The starting design is a 69-residue minibinder that sets its first and third helices against a DUF4259 domain-containing protein from Pirellulaceae.

Target: MGSWGPRSFEDDIACDWLEDLLDSDPIAFFDHCLDLSGLDSLEMLACIGVVCTAEMIRGLLCGPRDGLPESAHRWLQQNDSLDVLVQSLVPSTVDGLRRVLSPDSEMYQQWDDAGPEFDAWHNNVESLLHELRLTVI

Starting design: SAEEREREAVRRLYERMEEARARLRAGDPSAEELVEEIEREYESLDSGFGLTYMYRLLLSERARRRAAQ

Predicted structure:
């Protein structure tokens, strides 16, 4: 419900996340979404926050992936100077994406239950993880 | 301007949401009253106000804390 594809922003809640980013201090907002302390397993809202944060951090470090909304492109252009600051968030982002890819996360379970789109979703998130790991070293 | 006042209202409520989340995560008993104040304020606003993700996340964290009690 509210999702029309396996890409990160093909979801109503992800679009709500982006609108909140536009009204926030970006570093504080990213920190907020990446702080998963005390969570035994990730519920959907937390998963969406991690994936969306990862997309924007990757966008700042490597350029946006295909399929980002126009407002995300504008935000990245307006905030391109944040690339140095967000580098320090990459380890937490990588850890969060690993948790999203865990079978006990709600996002994993929902896409696994959906069946035919699971591989597209998994490849979408795994490639984010892979690309961000390359920026650590 | 009306736009400036609206943006300031969004920033103020955002800051209160962040404070409430911090209290929830710290186990601070005052968190419940602050979340209830935020909920009353947010539910009185027009659907286009914003902060939809932050609000949903805050309510989800309150629910998790209540289930743990």
């Amino acid at each position: 419900m509210g999702s029309w594809g396996p890409r990160s922003f093909e979801d109503d809640i992800a679009c709500d996340w982006l609108e909140d980013l536009l009204d926030s201090d970006p570093i504080a907002f990213f920190d907020h979404c990446l702080d998963l302390s005390g969570l035994d397993s990730l519920e959907m809202l937390a998963c969406i926050g991690v994936v969306c944060t990862a997309e924007m951090i990757r966008g700042l470090l490597c350029g946006p992936r295909d399929g980002l909304p126009e407002s995300a492109h504008r935000w990245l252009q307006q905030n391109d100077s944040l690339d140095v600051l967000v580098q320090s968030l990459v380890p937490s982002t990588v850890d969060g994406l690993r948790r999203v890819l865990s079978p006990d996360s709600e996002m994993y379970q929902q896409w696994d239950d959906a069946g035919p789109e699971f591989d597209a979703w998994h490849n979408n998130v795994e490639s984010l993880l892979h690309e961000l790991r390359l920026t650590v070293i | 301007s009306a736009e400036e006042r609206e943006r300031e209202a969004v920033r103020r409520l955002y800051e209160r949401m962040e404070e409430a989340r911090a209290r929830l995560r710290a186990g601070d008993p005052s968190a419940e009253e602050l979340v209830e104040e935020i909920e009353r304020e947010y539910e009185s606003l027009d659907s286009g106000f914003g902060l939809t993700y932050m609000y949903r996340l805050l309510l989800s964290e309150r629910a998790r804390r209540r289930a743990a009690q």

The first helix runs along target Asp23, Ser24, Phe29, His32 and Asp35. The third begins at target Asp20, which hydrogen-bonds to the backbone of binder residues 51 to 54, and continues past target Leu45 and Glu43. All structures and effects described here come from computation, not from experiments.

What happens with L51I and Y53Q together? Binder Leu51 bonds to target Asp20 through its backbone, while Tyr53 lies against target Ile13, Asp16, Trp17, Phe29 and Leu45. Predicted binding is far weaker, and no reliable pose emerges. Glutamine probably fills this largely hydrophobic pocket poorly, though isoleucine may contribute.

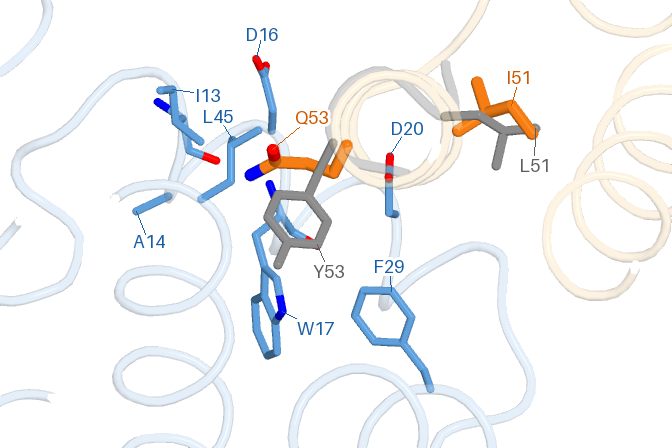
Y53Q and L51I laid onto the parent pose near target Trp17, Asp20 and Leu45, with old side chains gray, new ones orange and target residues blue. In every panel, a dashed line is a polar contact in that particular model; the discussion ignores those that don't recur across predictions.

How does Y53L fare alongside R25N? Binder Tyr53 fills that pocket, and Arg25 forms a salt bridge with target Asp35 and a hydrogen bond with Ser37. The pair is predicted to diminish binding sharply, leaving the pose uncertain. Leucine lacks the broad ring and asparagine the charge and reach; either could matter.

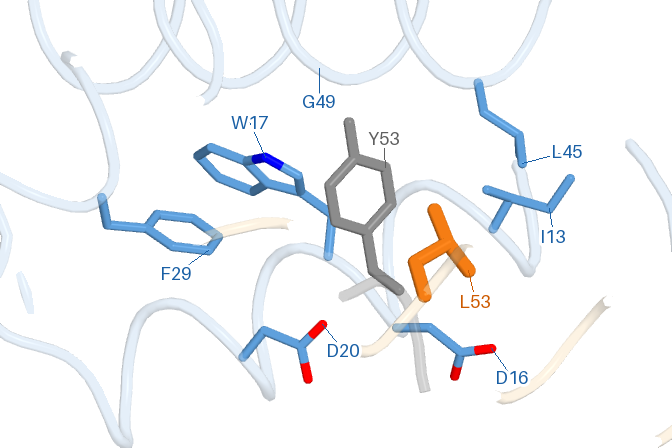
Y53L among target Ile13, Trp17 and Leu45.

What does E18Y do alone? Binder Glu18 only grazes target Ala28 and His32. This substitution is predicted to boost binding, and the variant becomes the parent sequence. Tyr18 rests against target His32, plausibly offering a better packing surface than a carboxylate near so acidic a target.

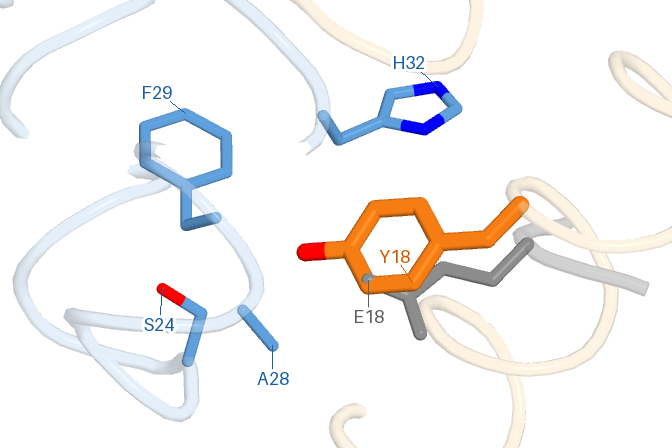
E18Y beside target Ala28, Phe29 and His32.

And if Y18I is combined with R11Q? Binder Tyr18 leans on target His32, while Arg11 brushes Asp23. Predicted binding is essentially unchanged, so the parent sequence stays. Ile18 still meets target His32 and Gln11 makes no lasting contact, suggesting that position 18 can manage without a ring.

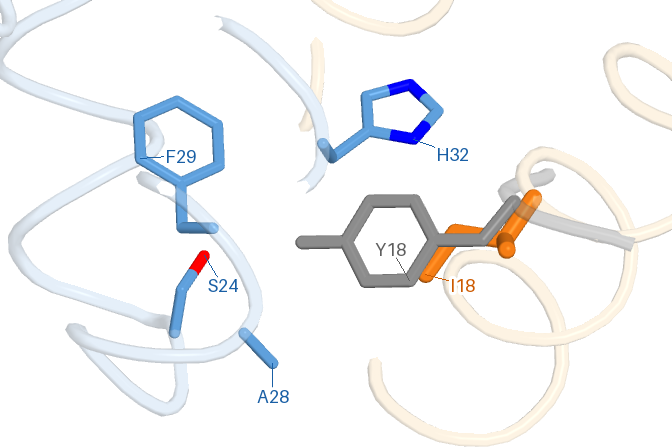
Y18I near target Phe29 and His32.

What follows from F49K, L51M and L57R? Binder Phe49 skims target Asp23, Leu51 bonds to Asp20, and Leu57 touches Leu45. Predicted binding is weaker. Lys49 gains a salt bridge to target Asp23 and Arg57 reaches Leu45 and Ala46, but binder positions 51 and 52 lose their backbone bonds to Asp20. That loss may outweigh the new charge pairing.

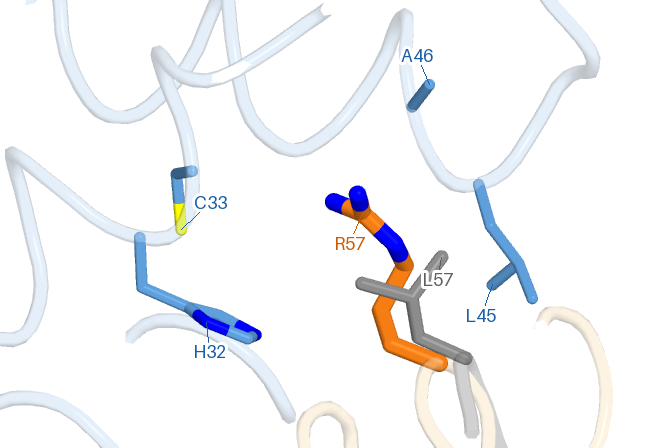
L57R beside target Leu45 and Ala46.

Where do Y14L and R65V lead? Binder Tyr14 hydrogen-bonds to target Asp20 and contacts Asp23 and Ser24; Arg65 has no regular partner. Together they are predicted to boost binding, and both enter the parent sequence. Leu14 keeps only the target Ser24 contact, Val65 stays clear, and binder Val10 meets Asp23 again. The contacts do not readily explain the gain.

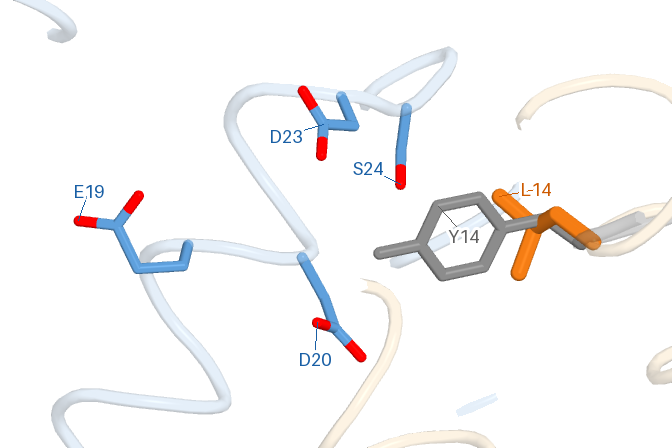
Y14L near target Asp20, Asp23 and Ser24.

What about L14M, L51M and S60N? Binder Leu14 sits on target Ser24, Leu51 bonds to Asp20, and Ser60 hydrogen-bonds to Glu43. This variant is predicted to diminish binding. Met14 shifts to target Asp20, Met51 retains the backbone bond, and Asn60 trades the Glu43 bond for contact with Leu45. That missing hydrogen bond is one possible cause.

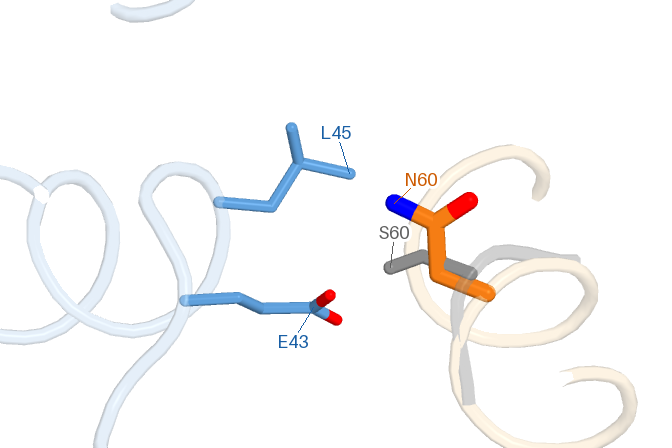
S60N near target Glu43 and Leu45.

How do Y53F and L57F compare with the parent sequence? Binder Tyr53 occupies the pocket and hydrogen-bonds to the backbone of target Leu45, which Leu57 also touches. Predicted binding holds about level, and neither is kept. Phe53 loses that bond but stays in the pocket, adding target Ile48, while Phe57 extends to Ala46. The ring appears more important than its hydroxyl, although Phe57 could be compensating.

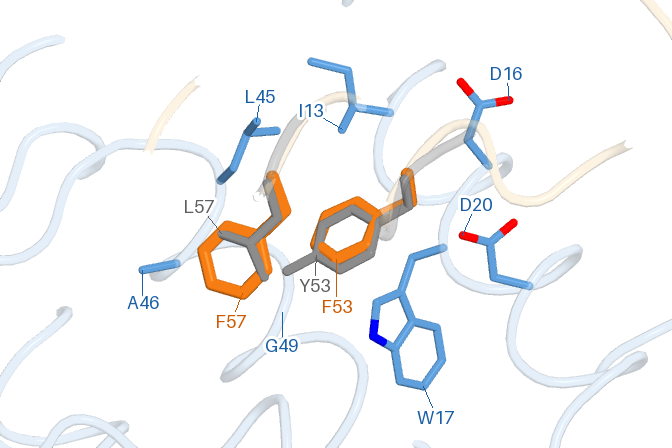
Y53F and L57F among target Ile13, Trp17, Leu45 and Ala46.

What comes of R11L, L51A and R56A? Binder Arg11 now lacks a stable contact, Leu51 bonds to target Asp20, and Arg56 lightly touches Ile13, Asp16 and Leu45. Predicted binding is stronger, and all three join the parent sequence. Leu11 settles against target Ser24, Ala51 preserves the backbone bond, and Ala56 just grazes Leu45. Added packing and the trimming of little-used side chains may both help.

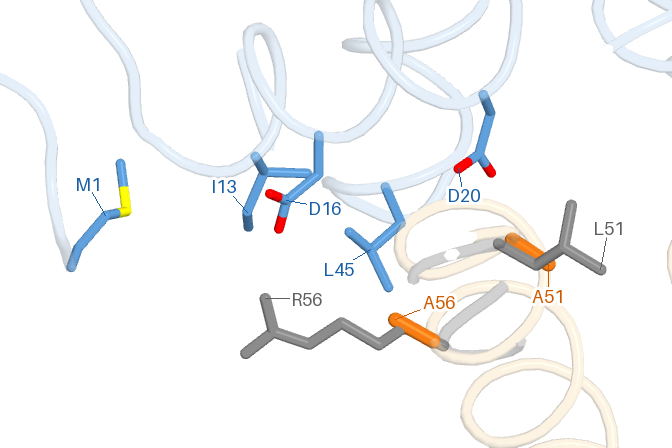
R56A and L51A near target Ile13, Asp16 and Asp20.

What is the effect of G50V with A51V? In the binder's loop, Gly50 skims target Asp20 and Asp23, and Ala51 bonds to Asp20. The pair is predicted to diminish binding greatly, with no dependable pose. Branched valines may crowd the target or prevent the turn that presents the backbone to its Asp20.

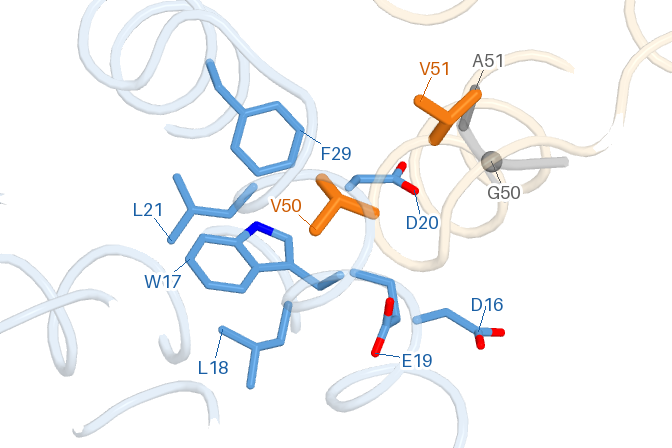
G50V and A51V laid onto the parent pose near target Asp16, Glu19 and Asp20.

How does the interface respond to R7K, Y18I and M54L? Binder Arg7 touches target Asp23 and bonds to the Ser24 backbone, Tyr18 now covers Phe29 and His32, and Met54 contacts Phe29 while bonding to Asp20. Predicted binding is weaker. Lys7 disengages and Ile18 retains only target His32, whereas Leu54 keeps both partners. Thinner contact along the first helix or a poorer fit of leucine could be responsible.

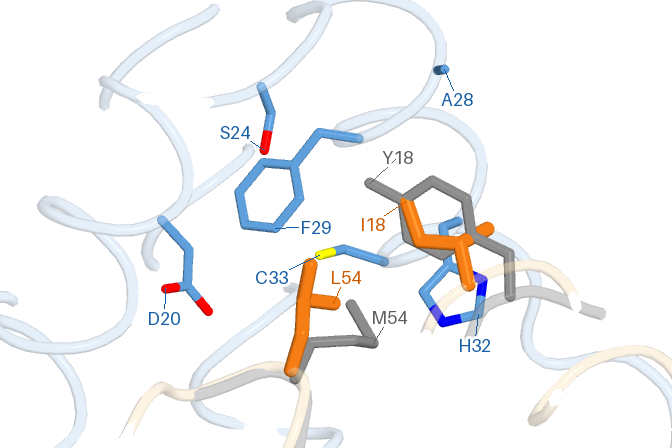
M54L and Y18I near target Asp20, Phe29 and His32.

What if R7K comes with S60Q instead? Binder Arg7 engages target Asp23 and Ser24, and Ser60 bonds to Glu43. There is no appreciable change in predicted binding, and the parent sequence stands. Lys7 makes only glancing contact, while Gln60 preserves the bond to target Glu43 and reaches Leu45, perhaps because it is longer than asparagine.

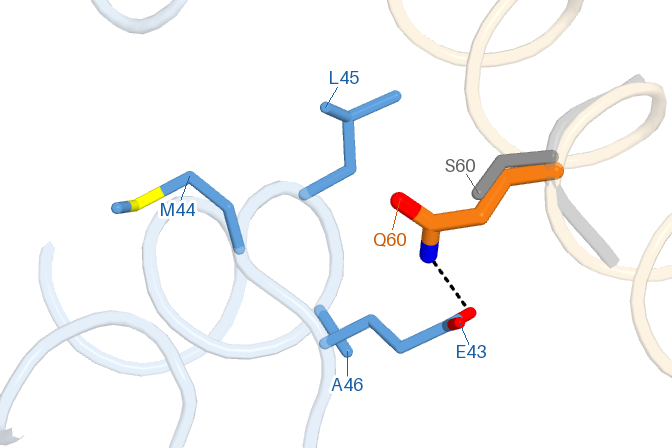
S60Q beside target Glu43 and Leu45.

What do R21S, T52N and M54L bring? Binder Arg21 bonds to the backbone of target His32; Thr52 and Met54 bond to Asp20 and touch Asp16 and Phe29, respectively. The combination is predicted to diminish binding. Asn52 and Leu54 keep those contacts, but Ser21 hardly reaches target His32. Its shortness may matter, though leucine at 54 is again present.

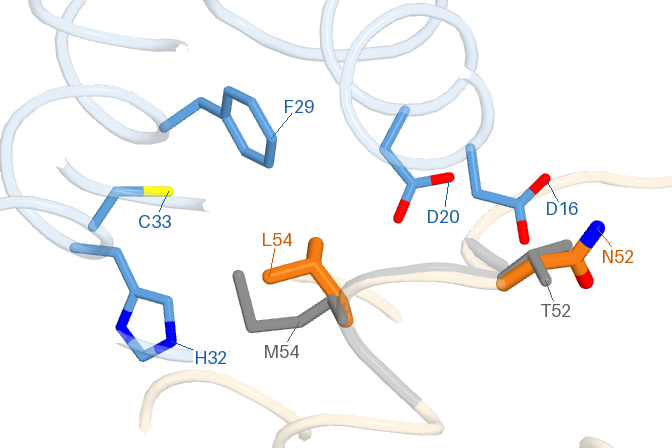
M54L and T52N near target Asp16, Asp20 and Phe29.

And T52N and M54L with Y18I? Binder Thr52 and Met54 sit at target Asp20, with Tyr18 over Phe29 and His32. Predicted binding is much weaker. Ile18 loses target Phe29, while Asn52 and Leu54 keep their partners. These modest contact changes leave the size of the drop unexplained.

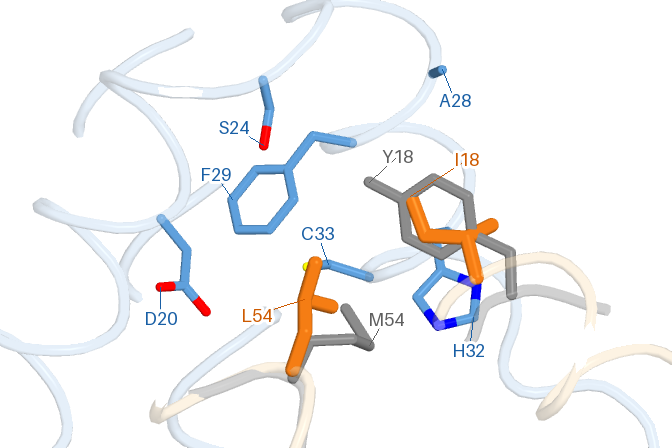
M54L and Y18I beside target Phe29 and His32.

What does V10P do by itself? Binder Val10 lies within the first helix, against target Asp23. The substitution is predicted to diminish binding severely. Pro10 makes no persistent contact, and binder Leu11 leaves target Ser24. Proline cannot donate a helical backbone hydrogen bond, so it probably distorts this stretch.

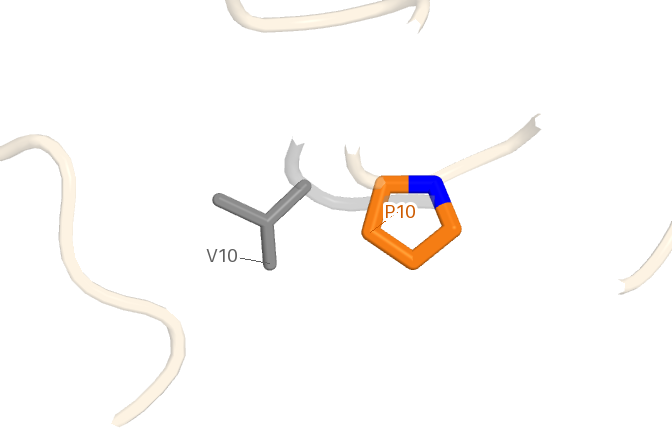
V10P, with the old binder laid onto the new pose and no target residue close enough to draw.

How about T52N alone? Binder Thr52 touches target Asp16 and bonds to Asp20. Predicted binding stays much the same, and threonine is retained. Asn52 gives up target Asp16 but keeps the backbone bond, which seems to be this position's main contribution.

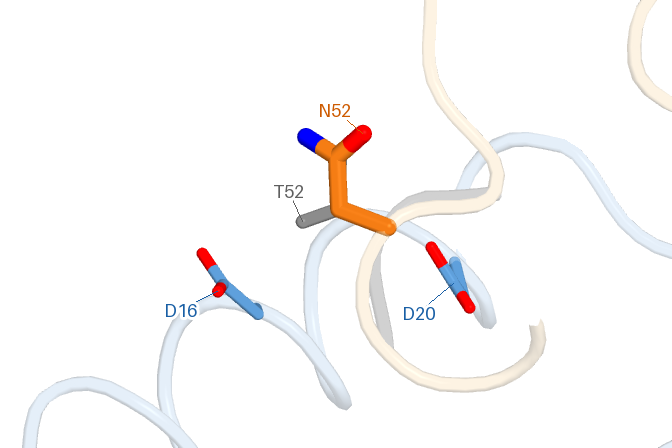
T52N beside target Asp16 and Asp20.

What results from R12S with M54L? Binder Arg12 has no consistent target contact, while Met54 meets target Asp20 and Phe29. Predicted binding is far weaker. Ser12 stays clear and Leu54 keeps those partners, but binder Val10, Leu11 and Leu14 lose their packing on target Asp23 and Ser24. Every variant carrying M54L has fared worse, suggesting that branched leucine fits less well than flexible methionine, although it is never tested alone.

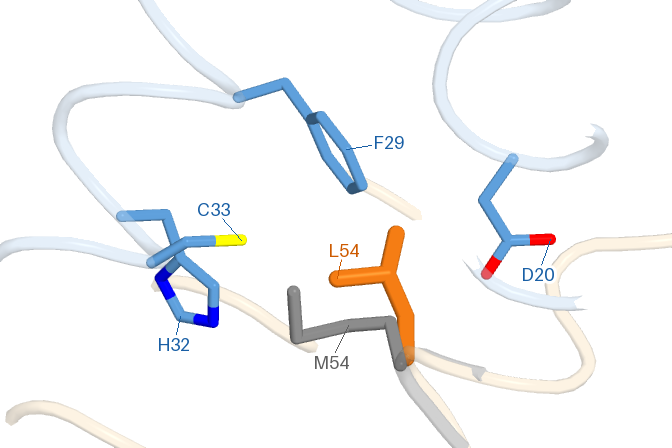
M54L near target Asp20, Phe29 and His32.

Where does Y18I with S60Q land? Binder Tyr18 spans target Phe29 and His32, and Ser60 bonds to Glu43. Predicted binding is comparable, so neither is adopted. Ile18 holds target His32, and Gln60 keeps the Glu43 bond while touching Leu45. This apparent tolerance of Ile18 adds to the suspicion on M54L in the earlier combinations.

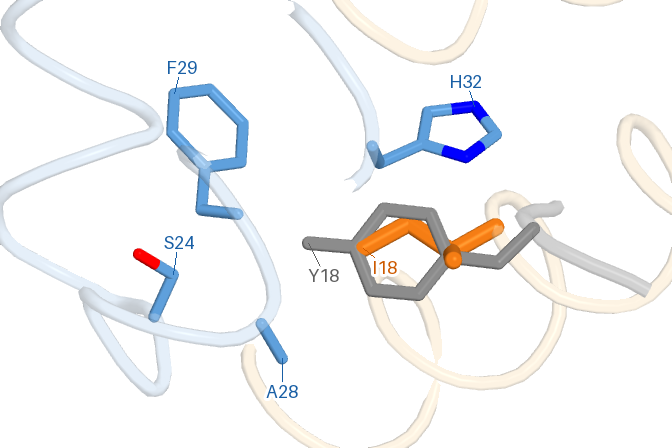
Y18I near target Ala28, Phe29 and His32.

What happens with Y53K alone? Binder Tyr53 nestles among target Ile13, Asp16, Trp17 and Leu45. Lysine is predicted to diminish binding drastically, and no credible pose remains. Despite the nearby aspartates, a slender charged chain seems unable to replace the ring, consistent with the glutamine and leucine variants.

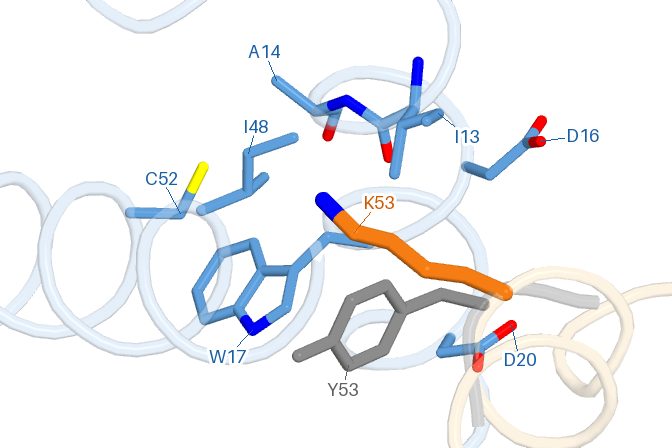
Y53K laid onto the parent pose near target Ile13, Asp16, Trp17 and Asp20.

The best design overall carries R11L, Y14L, E18Y, L51A, R56A and R65V. Its interface is confidently modelled, and its predicted binding is far stronger than that of the starting design.

Final design: SAEEREREAVLRLLERMYEARARLRAGDPSAEELVEEIEREYESLDSGFGATYMYALLLSERARVRAAQ

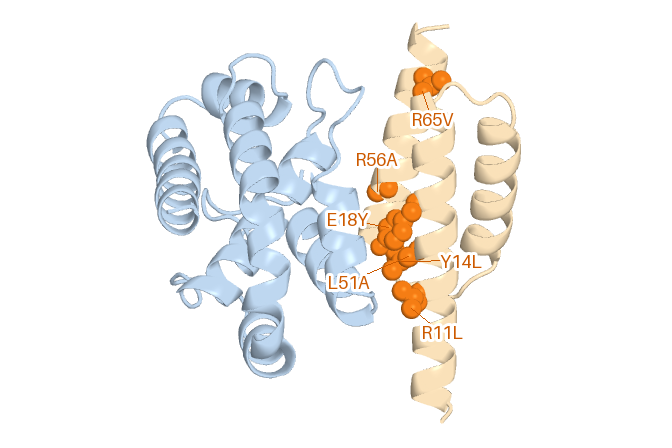
The final complex, with the target pale blue, the binder pale orange and side chains that differ from the start as orange spheres.

What, then, does this target want? The predictions favor an aromatic ring at binder position 53, in the pocket formed by target Ile13, Trp17 and Leu45, and a backbone at binder positions 51 to 54 that bonds to target Asp20. The best design supports this with Gly50, a small Ala51 and Met54 against target Phe29.

Along the binder's first helix, they favor tyrosine or isoleucine at 18 against target His32, and leucines at 11 and 14 beside target Ser24, though those leucines arrived with other substitutions. Binder Arg21 and Arg25, reaching target His32 and Asp35, appear worth keeping, as does serine or glutamine at 60 for target Glu43. The predictions argue against lysine at 53, proline at 10, paired valines at 50 and 51 and, less directly, leucine at 54. Although the target is acidic, adding positive charge does not by itself ensure stronger predicted binding.